The target is a thioredoxin-like fold domain-containing protein from Sphingobacterium: MVFSESLPRKGEIMLVFYDPGCSHCQELAQEISTNLNKFTDTSIYFICMQDKAHIKGFINMFGKSLSGQPNVSFWRDPGTEFFEKFLPDNYPATYFYDAASRTLIRSLQGESTISAMF

The starting binder was this nanobody (both chains are numbered sequentially, without an antibody numbering scheme): QVQLVESGGGLVQAGGSLRLSCAVSGRLSSRGSMGWFRQAPGKEREFVAGIMGSDGTTYVADSAKGRFTISRDNAKNSVYLQMDSLKPEDTALYYCAAKERVRGGDGVTTGIEYYWGQGTQVTVSS

Predicted starting complex, target first:
């Protein structure tokens, strides 16, 4: 299982593997920001391999409203763990899991809109 | 109908080099994301290196960083692992891997499964 025991056990888990310099990743963050009412039962985890300064810059420019949401968090993968488990093809790589069963519901590669998610 | 074929393994002395090749055929393409994994006897399979399909960014595990380099040649539909400064701890069966996306009715990927090659043995003697 790719999750730690600290992750939620209800609703959905949304993992967003992103790169701060990627325009599609920036667009997705803004899309989620303007549609937060569609994610009330979803715990959203933005995951990045870049250093903390790049992550802070991304949040300041594209994710400021997201960082204030209790169901949204930003995480750093300092190694290669995410790539080895998922072999993502494009940024952003988005994965939805059922939190109770921890099973994959759907995933999207390179998608910058939320319309394909519903 | 899908094949990943590893080659280039063998016996080498510590400090030596080997270049592994992974030929991709069938419906798969080396243009997608690909990875190299290894499994030593009695150990779990571990990630060695990978290459991102979209932009060619490479990822190398800490145990191999600075010694191994992953690359690809899309014209030959192949992925390579250059292994330098080999150590006895690198002895393992090396696999290349690609993923198959499982799609739902809405066109969204709903599952992830890996295709694996048969592997090529690398043995590093001290």
């Amino acid at each position: 299982m790719v999750f730690s025991e600290s992750l939620p056990r209800k609703g959905e888990i949304m993992l967003v593997f992103y790169d701060p310099g990627c325009s599609h990743c920036q667009e997705l963050a803004q899309e989620i920001s303007t549609n937060l009412n569609k994610f009330t039962d979803t715990s959203i985890y933005f995951i990045c391999m870049q250093d903390k300064a790049h992550i802070k810059g991304f949040i300041n420019m594209f994710g400021k409203s997201l960082s204030g949401q209790p169901n949204v968090s930003f995480w750093r993968d300092p190694g290669t763990e995410f790539f080895e488990k998922f072999l993502p093809d494009n940024y952003p790589a988005t994965y939805f899991y059922d939190a109770a069963s921890r099973t994959l519901i759907r995933s999207l590669q390179g998608e910058s809109t939320i319309s394909a998610m519903f | 109908q899908v094949q990943l074929v590893e080659s280039g393994g063998g016996l080498v002395q510590a400090g030596g080099s080997l270049r592994l090749s992974c030929a991709v055929s069938g419906r798969l393409s080396s243009r997608g994301s690909m990875g190299w994994f290894r499994q030593a006897p009695g150990k779990e399979r571990e990630f060695v290196a990978g290459i991102m399909g979209s932009d060619g960014t490479t990822y190398v595990a800490d145990s191999a960083k600075g010694r191994f380099t992953i690359s690809r040649d899309n014209a030959k539909n192949s992925v390579y692992l250059q292994m330098d400064s080999l150590k006895p701890e690198d002895t393992a069966l090396y696999y290349c891997a690609a993923k198959e996306r499982v799609r739902g009715g809405d066109g969204v990927t709903t599952g992830i499964e890996y295709y694996w090659g048969q592997g090529t043995q690398v043995t590093v003697s001290s």

All structures and effects on binding described here are computer predictions, not measurements.

## Mutant 1: p.Gly32Ser

The CDR1 change p.Gly32Ser raised predicted affinity, and this mutant became the parent sequence. The starting nanobody could not be placed reliably on the target, whereas this one settled with Ser32 just brushing the target's Asp89. So faint a contact explains little, though replacing a flexible glycine may have steadied the loop.

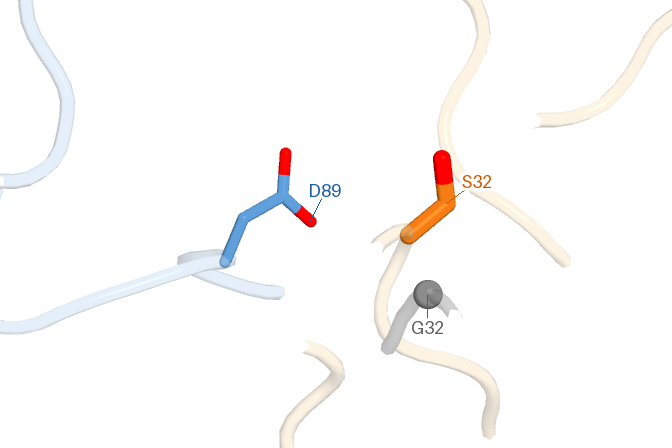
The p.Gly32Ser change beside target Asp89, with the old side chain in gray, the new one in orange and the target in blue. Here and below, any dashes link polar atoms that lie close in one sampled model; the discussion ignores those that don't recur across predictions.

## Mutant 2: p.Ser32Asn

With p.Ser32Asn at the same position, the modelled interaction got weaker, so serine stayed. Asparagine grazed target Asp89 much as serine had, but the binder's Lys99 lost its hydrogen bond to the backbone of target Leu87. The larger side chain may have nudged CDR3 out of position.

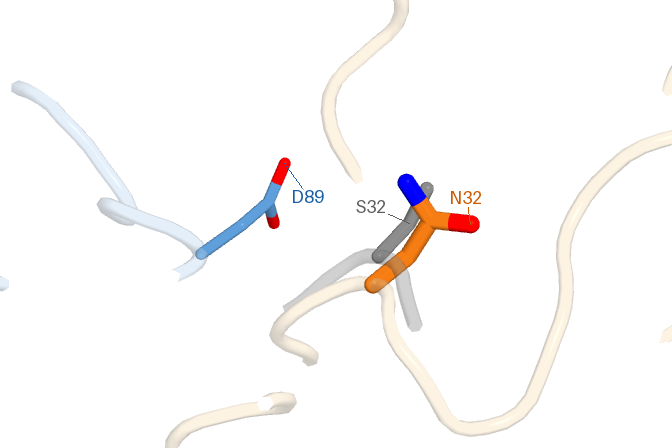
The p.Ser32Asn change next to target Asp89.

## Mutant 3: p.Tyr59Leu and p.Tyr114Ile

Pairing p.Tyr59Leu in CDR2 with p.Tyr114Ile in CDR3 made predicted affinity fall sharply and left no reliable binding mode. The binder's Tyr59 had rested against target Met49 and Phe83 and hydrogen-bonded to Tyr91. Its Tyr114 had leaned on target Leu87 and hydrogen-bonded to the backbone of Glu84, Lys85 and Phe86. Aliphatic side chains offer neither a ring nor a hydroxyl, although this pair could not show which loss mattered more.

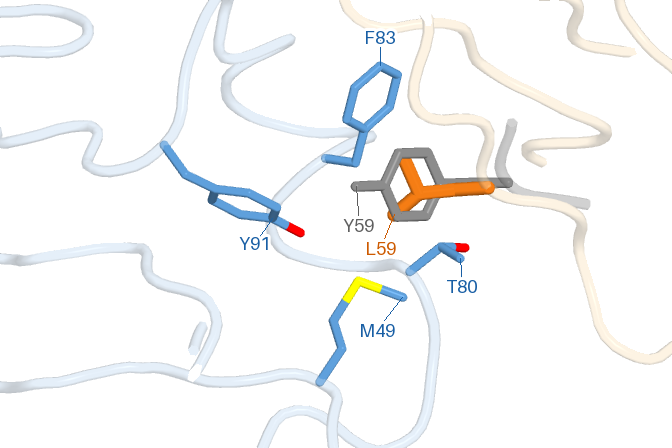
The p.Tyr59Leu change with target Met49, Thr80, Phe83 and Tyr91.

## Mutant 4: p.Gly104Asp

In CDR3, p.Gly104Asp made the modelled interaction much weaker. The binder's Gly104 had only skimmed the target's Leu104, yet with aspartate there the nanobody no longer docked convincingly. The loop may need a backbone shape that favors glycine, or a charge may be unwelcome beside that leucine.

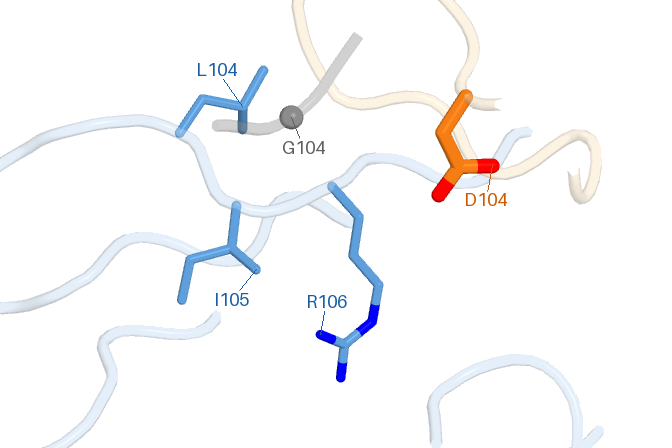
The p.Gly104Asp mutant laid onto the parent's pose, near target Leu104, Ile105 and Arg106.

## Mutant 5: p.Met52Leu

The CDR2 change p.Met52Leu brought a steep fall in predicted affinity. Methionine had nestled among target Phe83, Pro88, Asp89, Asn90 and Tyr91, while leucine gave no dependable complex. Both are hydrophobic, so shape is the likely issue: a slender, flexible methionine can fit where a branched side chain cannot.

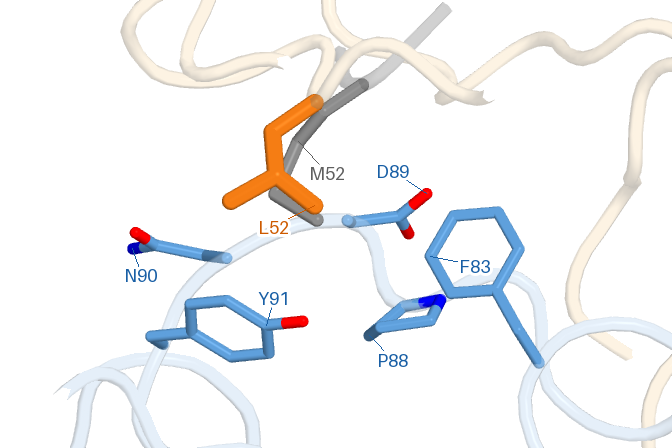
The p.Met52Leu change among target Phe83, Pro88, Asp89, Asn90 and Tyr91.

## Mutant 6: p.Ser32Thr and p.Ala98Val

When p.Ser32Thr in CDR1 came with p.Ala98Val in CDR3, the modelled interaction weakened. As before, binder position 32 lightly met target Asp89, and position 98 lightly met target Leu87. The binder's Lys99 and Val108 even gained packing against target Phe86 and Arg106, respectively, so the contacts do not explain the decline.

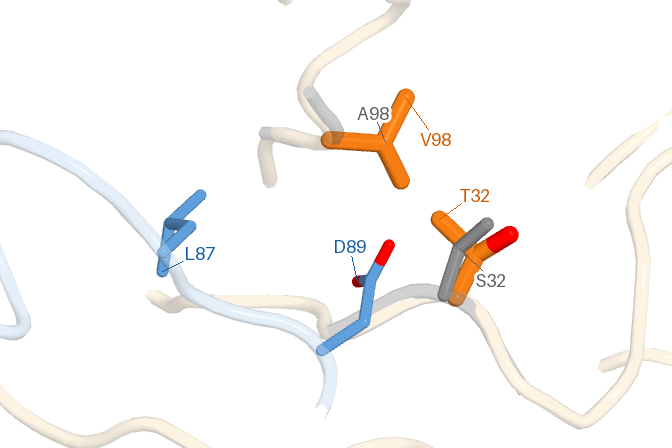
The p.Ser32Thr and p.Ala98Val changes with target Leu87 and Asp89.

## Mutant 7: p.Lys99Val

After p.Lys99Val in CDR3, predicted affinity fell far below that of the parent sequence. Lysine had formed a salt bridge with target Asp89, lain against Leu87 and hydrogen-bonded to that leucine's backbone. Valine has neither the reach nor the charged tip for this, which probably explains why no credible complex emerged.

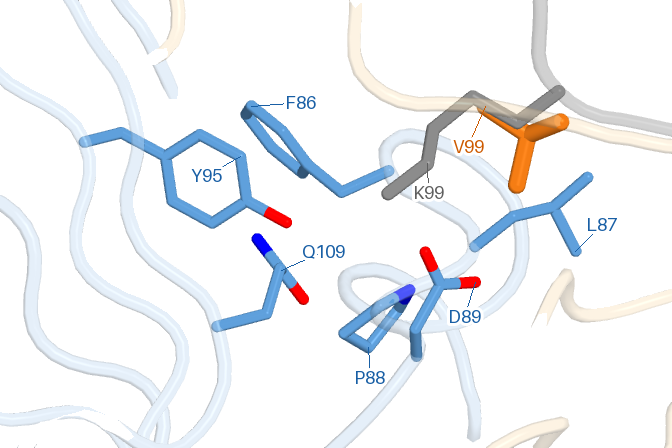
The p.Lys99Val mutant laid onto the parent's pose, with target residues including Leu87 and Asp89.

## Mutant 8: p.Ser54Tyr and p.Gly111Arg

Together, p.Ser54Tyr in CDR2 and p.Gly111Arg in CDR3 strengthened the modelled interaction, and both entered the parent sequence. Tyr54 kept the backbone-to-backbone hydrogen bond with target Asp89. It gave up serine's other hydrogen bonds to Asp89 and Asn90, but lay against both residues, where serine had packed only against Asn90.

The binder's Arg111 found no lasting partner, whereas glycine had grazed target Leu104. Elsewhere, binder Arg101 gained a hydrogen bond to the backbone of target Leu87, binder Val108 met target Arg106 and Leu108, and binder Tyr114 lost its bond to target Glu84. The ring's broader surface is a plausible benefit, but neither change was tested alone.

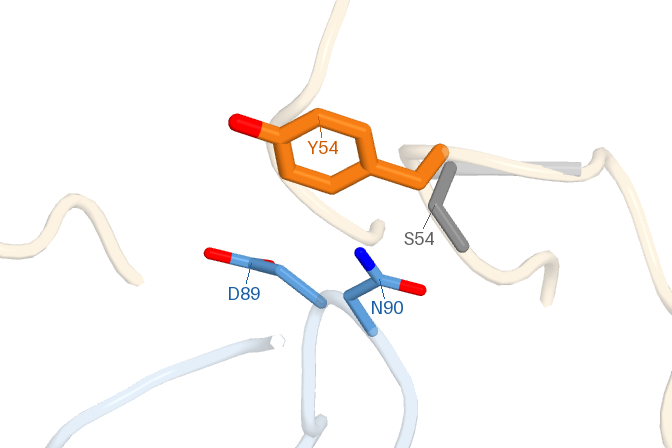
The p.Ser54Tyr change beside target Asp89 and Asn90.

## Mutant 9: p.Ile51Trp and p.Ile112His

Combining p.Ile51Trp in CDR2 with p.Ile112His in CDR3 greatly weakened the modelled interaction, leaving the nanobody's placement uncertain. Its Ile51 had scarcely reached target Phe83, while its Ile112 had sat against target Leu104. Tryptophan may have crowded the nanobody's own fold, the more polar histidine may have spoiled a hydrophobic contact, or both.

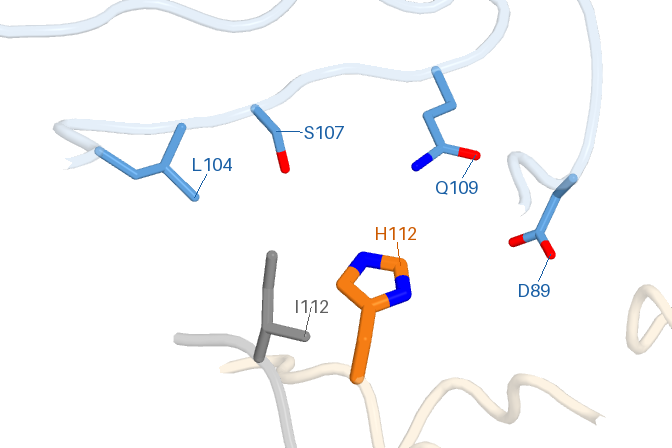
The p.Ile112His change with target Asp89, Leu104, Ser107 and Gln109.

## Mutant 10: p.Ile51Thr

On its own, p.Ile51Thr in CDR2 lowered predicted affinity. Threonine kept the same marginal contact with target Phe83, so the interface offers no clear reason. Isoleucine may instead support the loop from within, next to the binder's Met52.

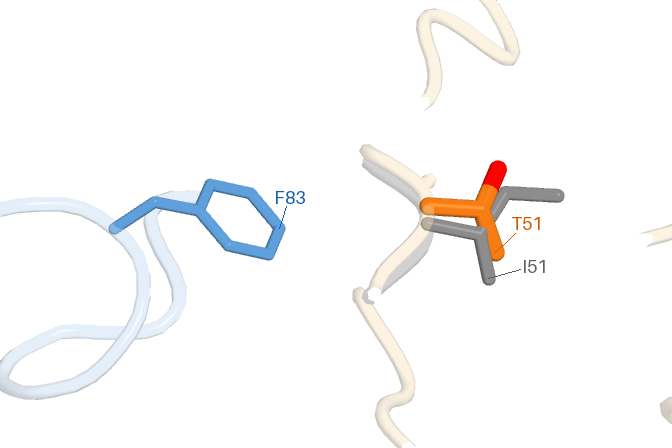
The p.Ile51Thr change near target Phe83.

## Mutant 11: p.Thr109Val

The CDR3 change p.Thr109Val left the modelled interaction weaker. Valine preserved both the packing and the backbone-to-backbone hydrogen bond with target Ser107, but neighboring binder Val108 lost its contact with target Leu108. The swap replaces a hydroxyl with a methyl, so that hydroxyl may have helped shape the loop.

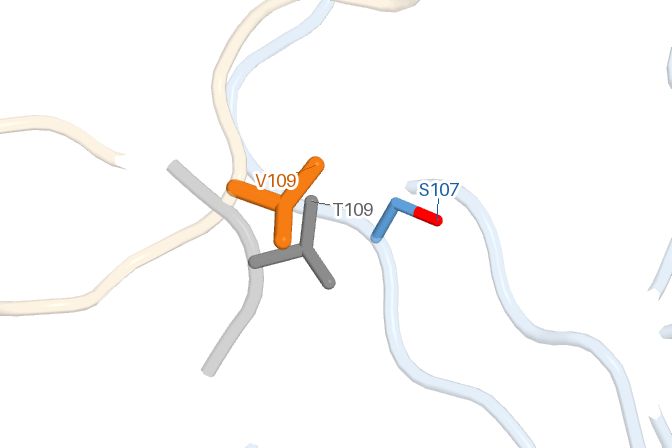
The p.Thr109Val change alongside target Ser107.

## Mutant 12: p.Arg31Tyr and p.Gly35Asn

Two CDR1 changes, p.Arg31Tyr and p.Gly35Asn, caused a large drop in predicted affinity. The binder's Arg31 had been at the fringe of target Asp89, and its Gly35 at the fringe of target Leu87, yet the mutant had no trustworthy docked position. Losing a positive charge near the aspartate could have contributed, as could filling the space that glycine left open.

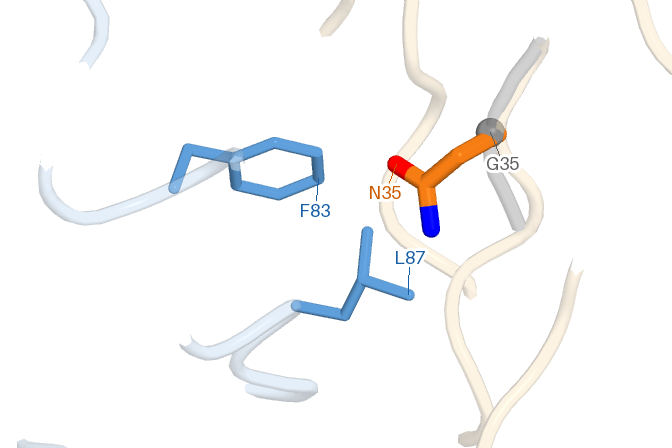
The p.Gly35Asn change, with the mutant laid onto the parent's pose, near target Phe83 and Leu87.

## Mutant 13: p.Tyr59Arg

With p.Tyr59Arg alone in CDR2, the modelled interaction became far weaker. No convincing complex remained to replace tyrosine's packing against target Met49 and Phe83 or its hydrogen bond to Tyr91. Arginine can donate hydrogen bonds too, but its charge probably suits this hydrophobic patch poorly.

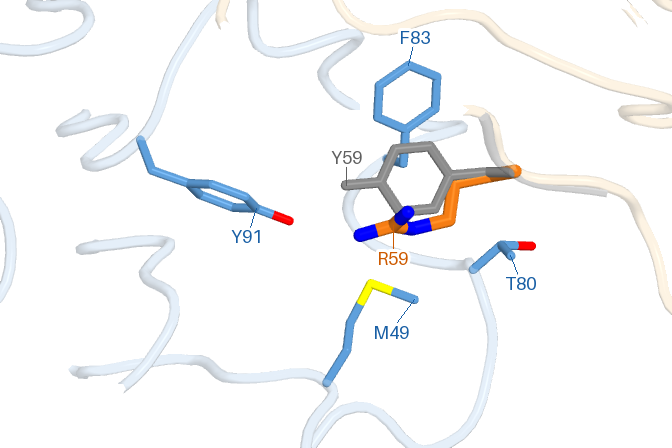
The p.Tyr59Arg mutant laid onto the parent's pose, with target Met49, Thr80, Phe83 and Tyr91.

## Mutant 14: p.Arg101Phe

After p.Arg101Phe in CDR3, predicted affinity rose, and the change joined the parent sequence. Arginine had formed a salt bridge with target Asp89, pressed against Asp89 and Gln109, and hydrogen-bonded to the backbone of Phe86 and Leu87. Phenylalanine instead settled against target Tyr95, Ser107 and Gln109.

The binder's Phe37, Thr109 and Thr110 gained packing with target Glu84, Ile105 and Leu104, respectively. Meanwhile, binder Ser33 lost a hydrogen bond to target Asp89, and binder Val108 left target Arg106 and Leu108. Aromatic packing apparently outweighed the lost polar bonds, perhaps because a ring costs less to remove from water than a charge does.

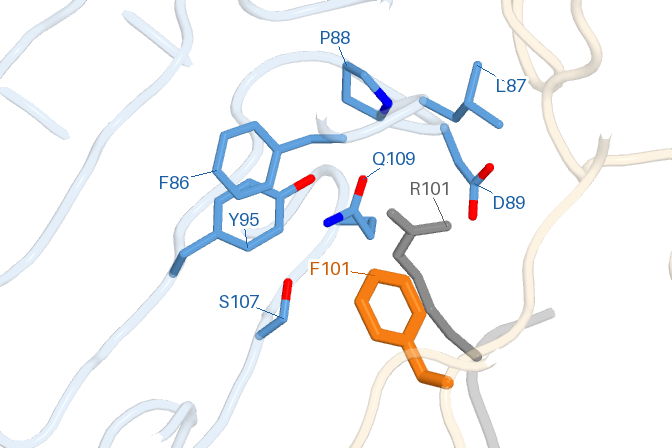
The p.Arg101Phe change amid target Phe86, Leu87, Pro88, Asp89, Tyr95, Ser107 and Gln109.

## Mutant 15: p.Gly35Met and p.Met52Val

Making p.Gly35Met in CDR1 and p.Met52Val in CDR2 together cut predicted affinity severely, and the nanobody no longer docked with any certainty. Glycine had only skirted target Leu87, whereas the binder's Met52 had fitted against target Phe83 and the stretch from Pro88 to Tyr91. Valine, branched like the leucine tried earlier, may have fitted poorly, but added bulk at position 35 could also be responsible.

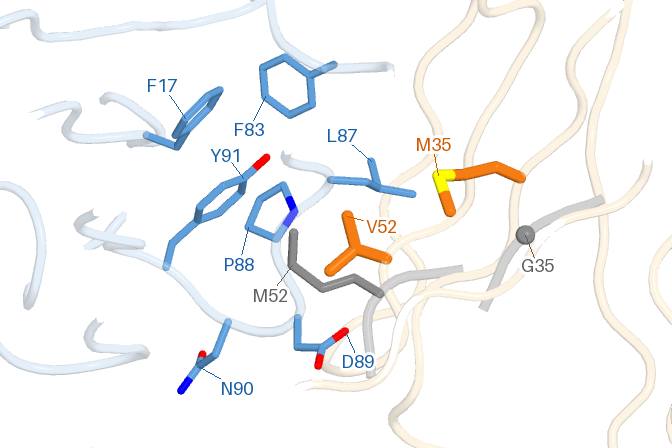
The p.Met52Val and p.Gly35Met changes with target Phe17, Phe83 and Leu87 through Tyr91.

## Mutant 16: p.Ser32Trp

Back in CDR1, p.Ser32Trp weakened the modelled interaction. Despite its size, tryptophan made only the same glancing contact with target Asp89, and binder Thr109 lost its packing against target Ile105. Along with the asparagine and threonine mutants, this suggests that going larger than serine brings no benefit here.

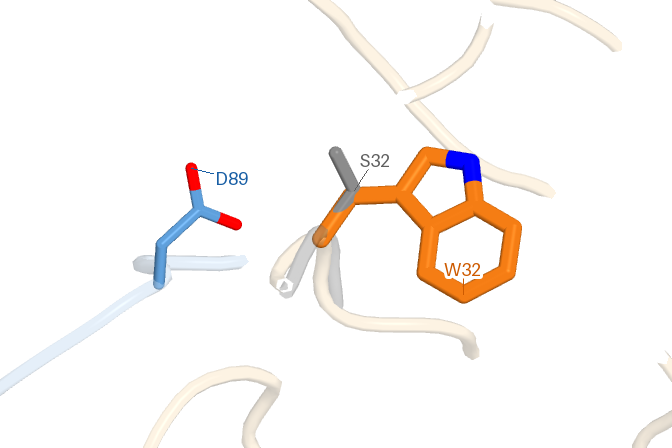
The p.Ser32Trp change beside target Asp89.

## Mutant 17: p.Tyr114Ile

Tried by itself, the CDR3 change p.Tyr114Ile made predicted affinity fall. Isoleucine still leaned on target Leu87 but lacked tyrosine's hydrogen bond to the backbone of target Lys85. The binder's Phe101 traded target Gln109 for Leu104, and its Ile112 gained target Phe86 and Tyr95, while target Ile105 lost its packing with binder Thr109 and its backbone pairing with binder Thr110.

The tyrosine hydroxyl may therefore help align CDR3. The fall was milder than in mutant 3, hinting that p.Tyr59Leu contributed there, although the parent sequences differed.

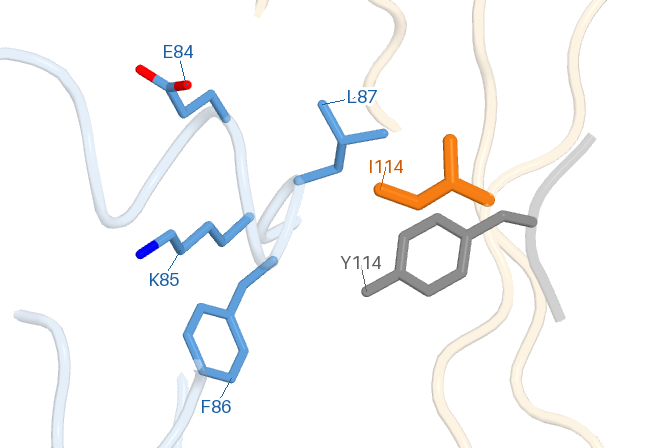
The p.Tyr114Ile change with target Glu84, Lys85, Phe86 and Leu87.

## What the predictions favor

The best design was mutant 14, carrying p.Gly32Ser, p.Ser54Tyr, p.Arg101Phe and p.Gly111Arg: QVQLVESGGGLVQAGGSLRLSCAVSGRLSSRSSMGWFRQAPGKEREFVAGIMGYDGTTYVADSAKGRFTISRDNAKNSVYLQMDSLKPEDTALYYCAAKEFVRGGDGVTTRIEYYWGQGTQVTVSS

Its modelled interaction was far stronger than that of the starting nanobody, though confidence in the interface was only moderate.

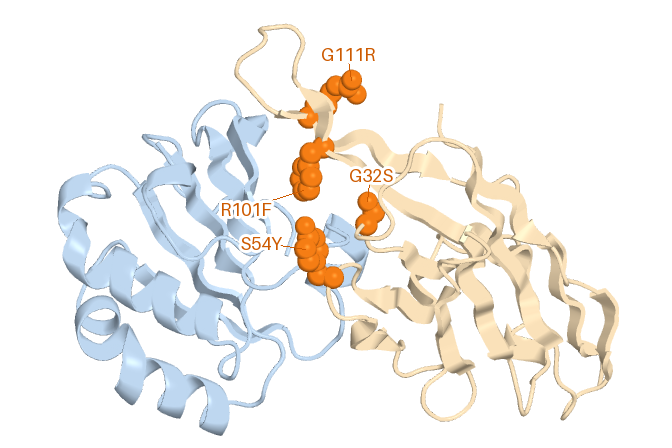
The whole final complex, with the target in pale blue, the binder in pale orange and side chains that differ from the start as orange spheres.

The predictions favor a binder that grips the target's helix and loop from Phe83 to Tyr91. In CDR2, that means an unbranched methionine at 52 and a tyrosine at 59 against target Phe83 and Tyr91. Binder Tyr54 covered target Asp89 and Asn90, though its benefit was never separated from that of Arg111. Binder Ser33 and the framework residues Phe37 and Phe47 also lined this surface but were not varied.

In CDR3, they favor a long, positive lysine at 99 for target Asp89 and a tyrosine at 114 to reach the target's backbone. At 101, phenylalanine is preferred over arginine, lying against the target's strands at Tyr95, Ser107 and Gln109. Binder Thr109, Thr110 and Ile112 extended the interface to target Leu104 and Ile105.

At the margins, the predictions prefer serine at binder position 32, isoleucine at 51, glycine at 104 and, less certainly, glycine at 35. They argue against branched side chains at 52, a positive charge at 59, a short hydrophobic residue at 99, and dropping the hydroxyls at 109 and 114. They also warn against treating a residue as free to change just because it hardly meets the target.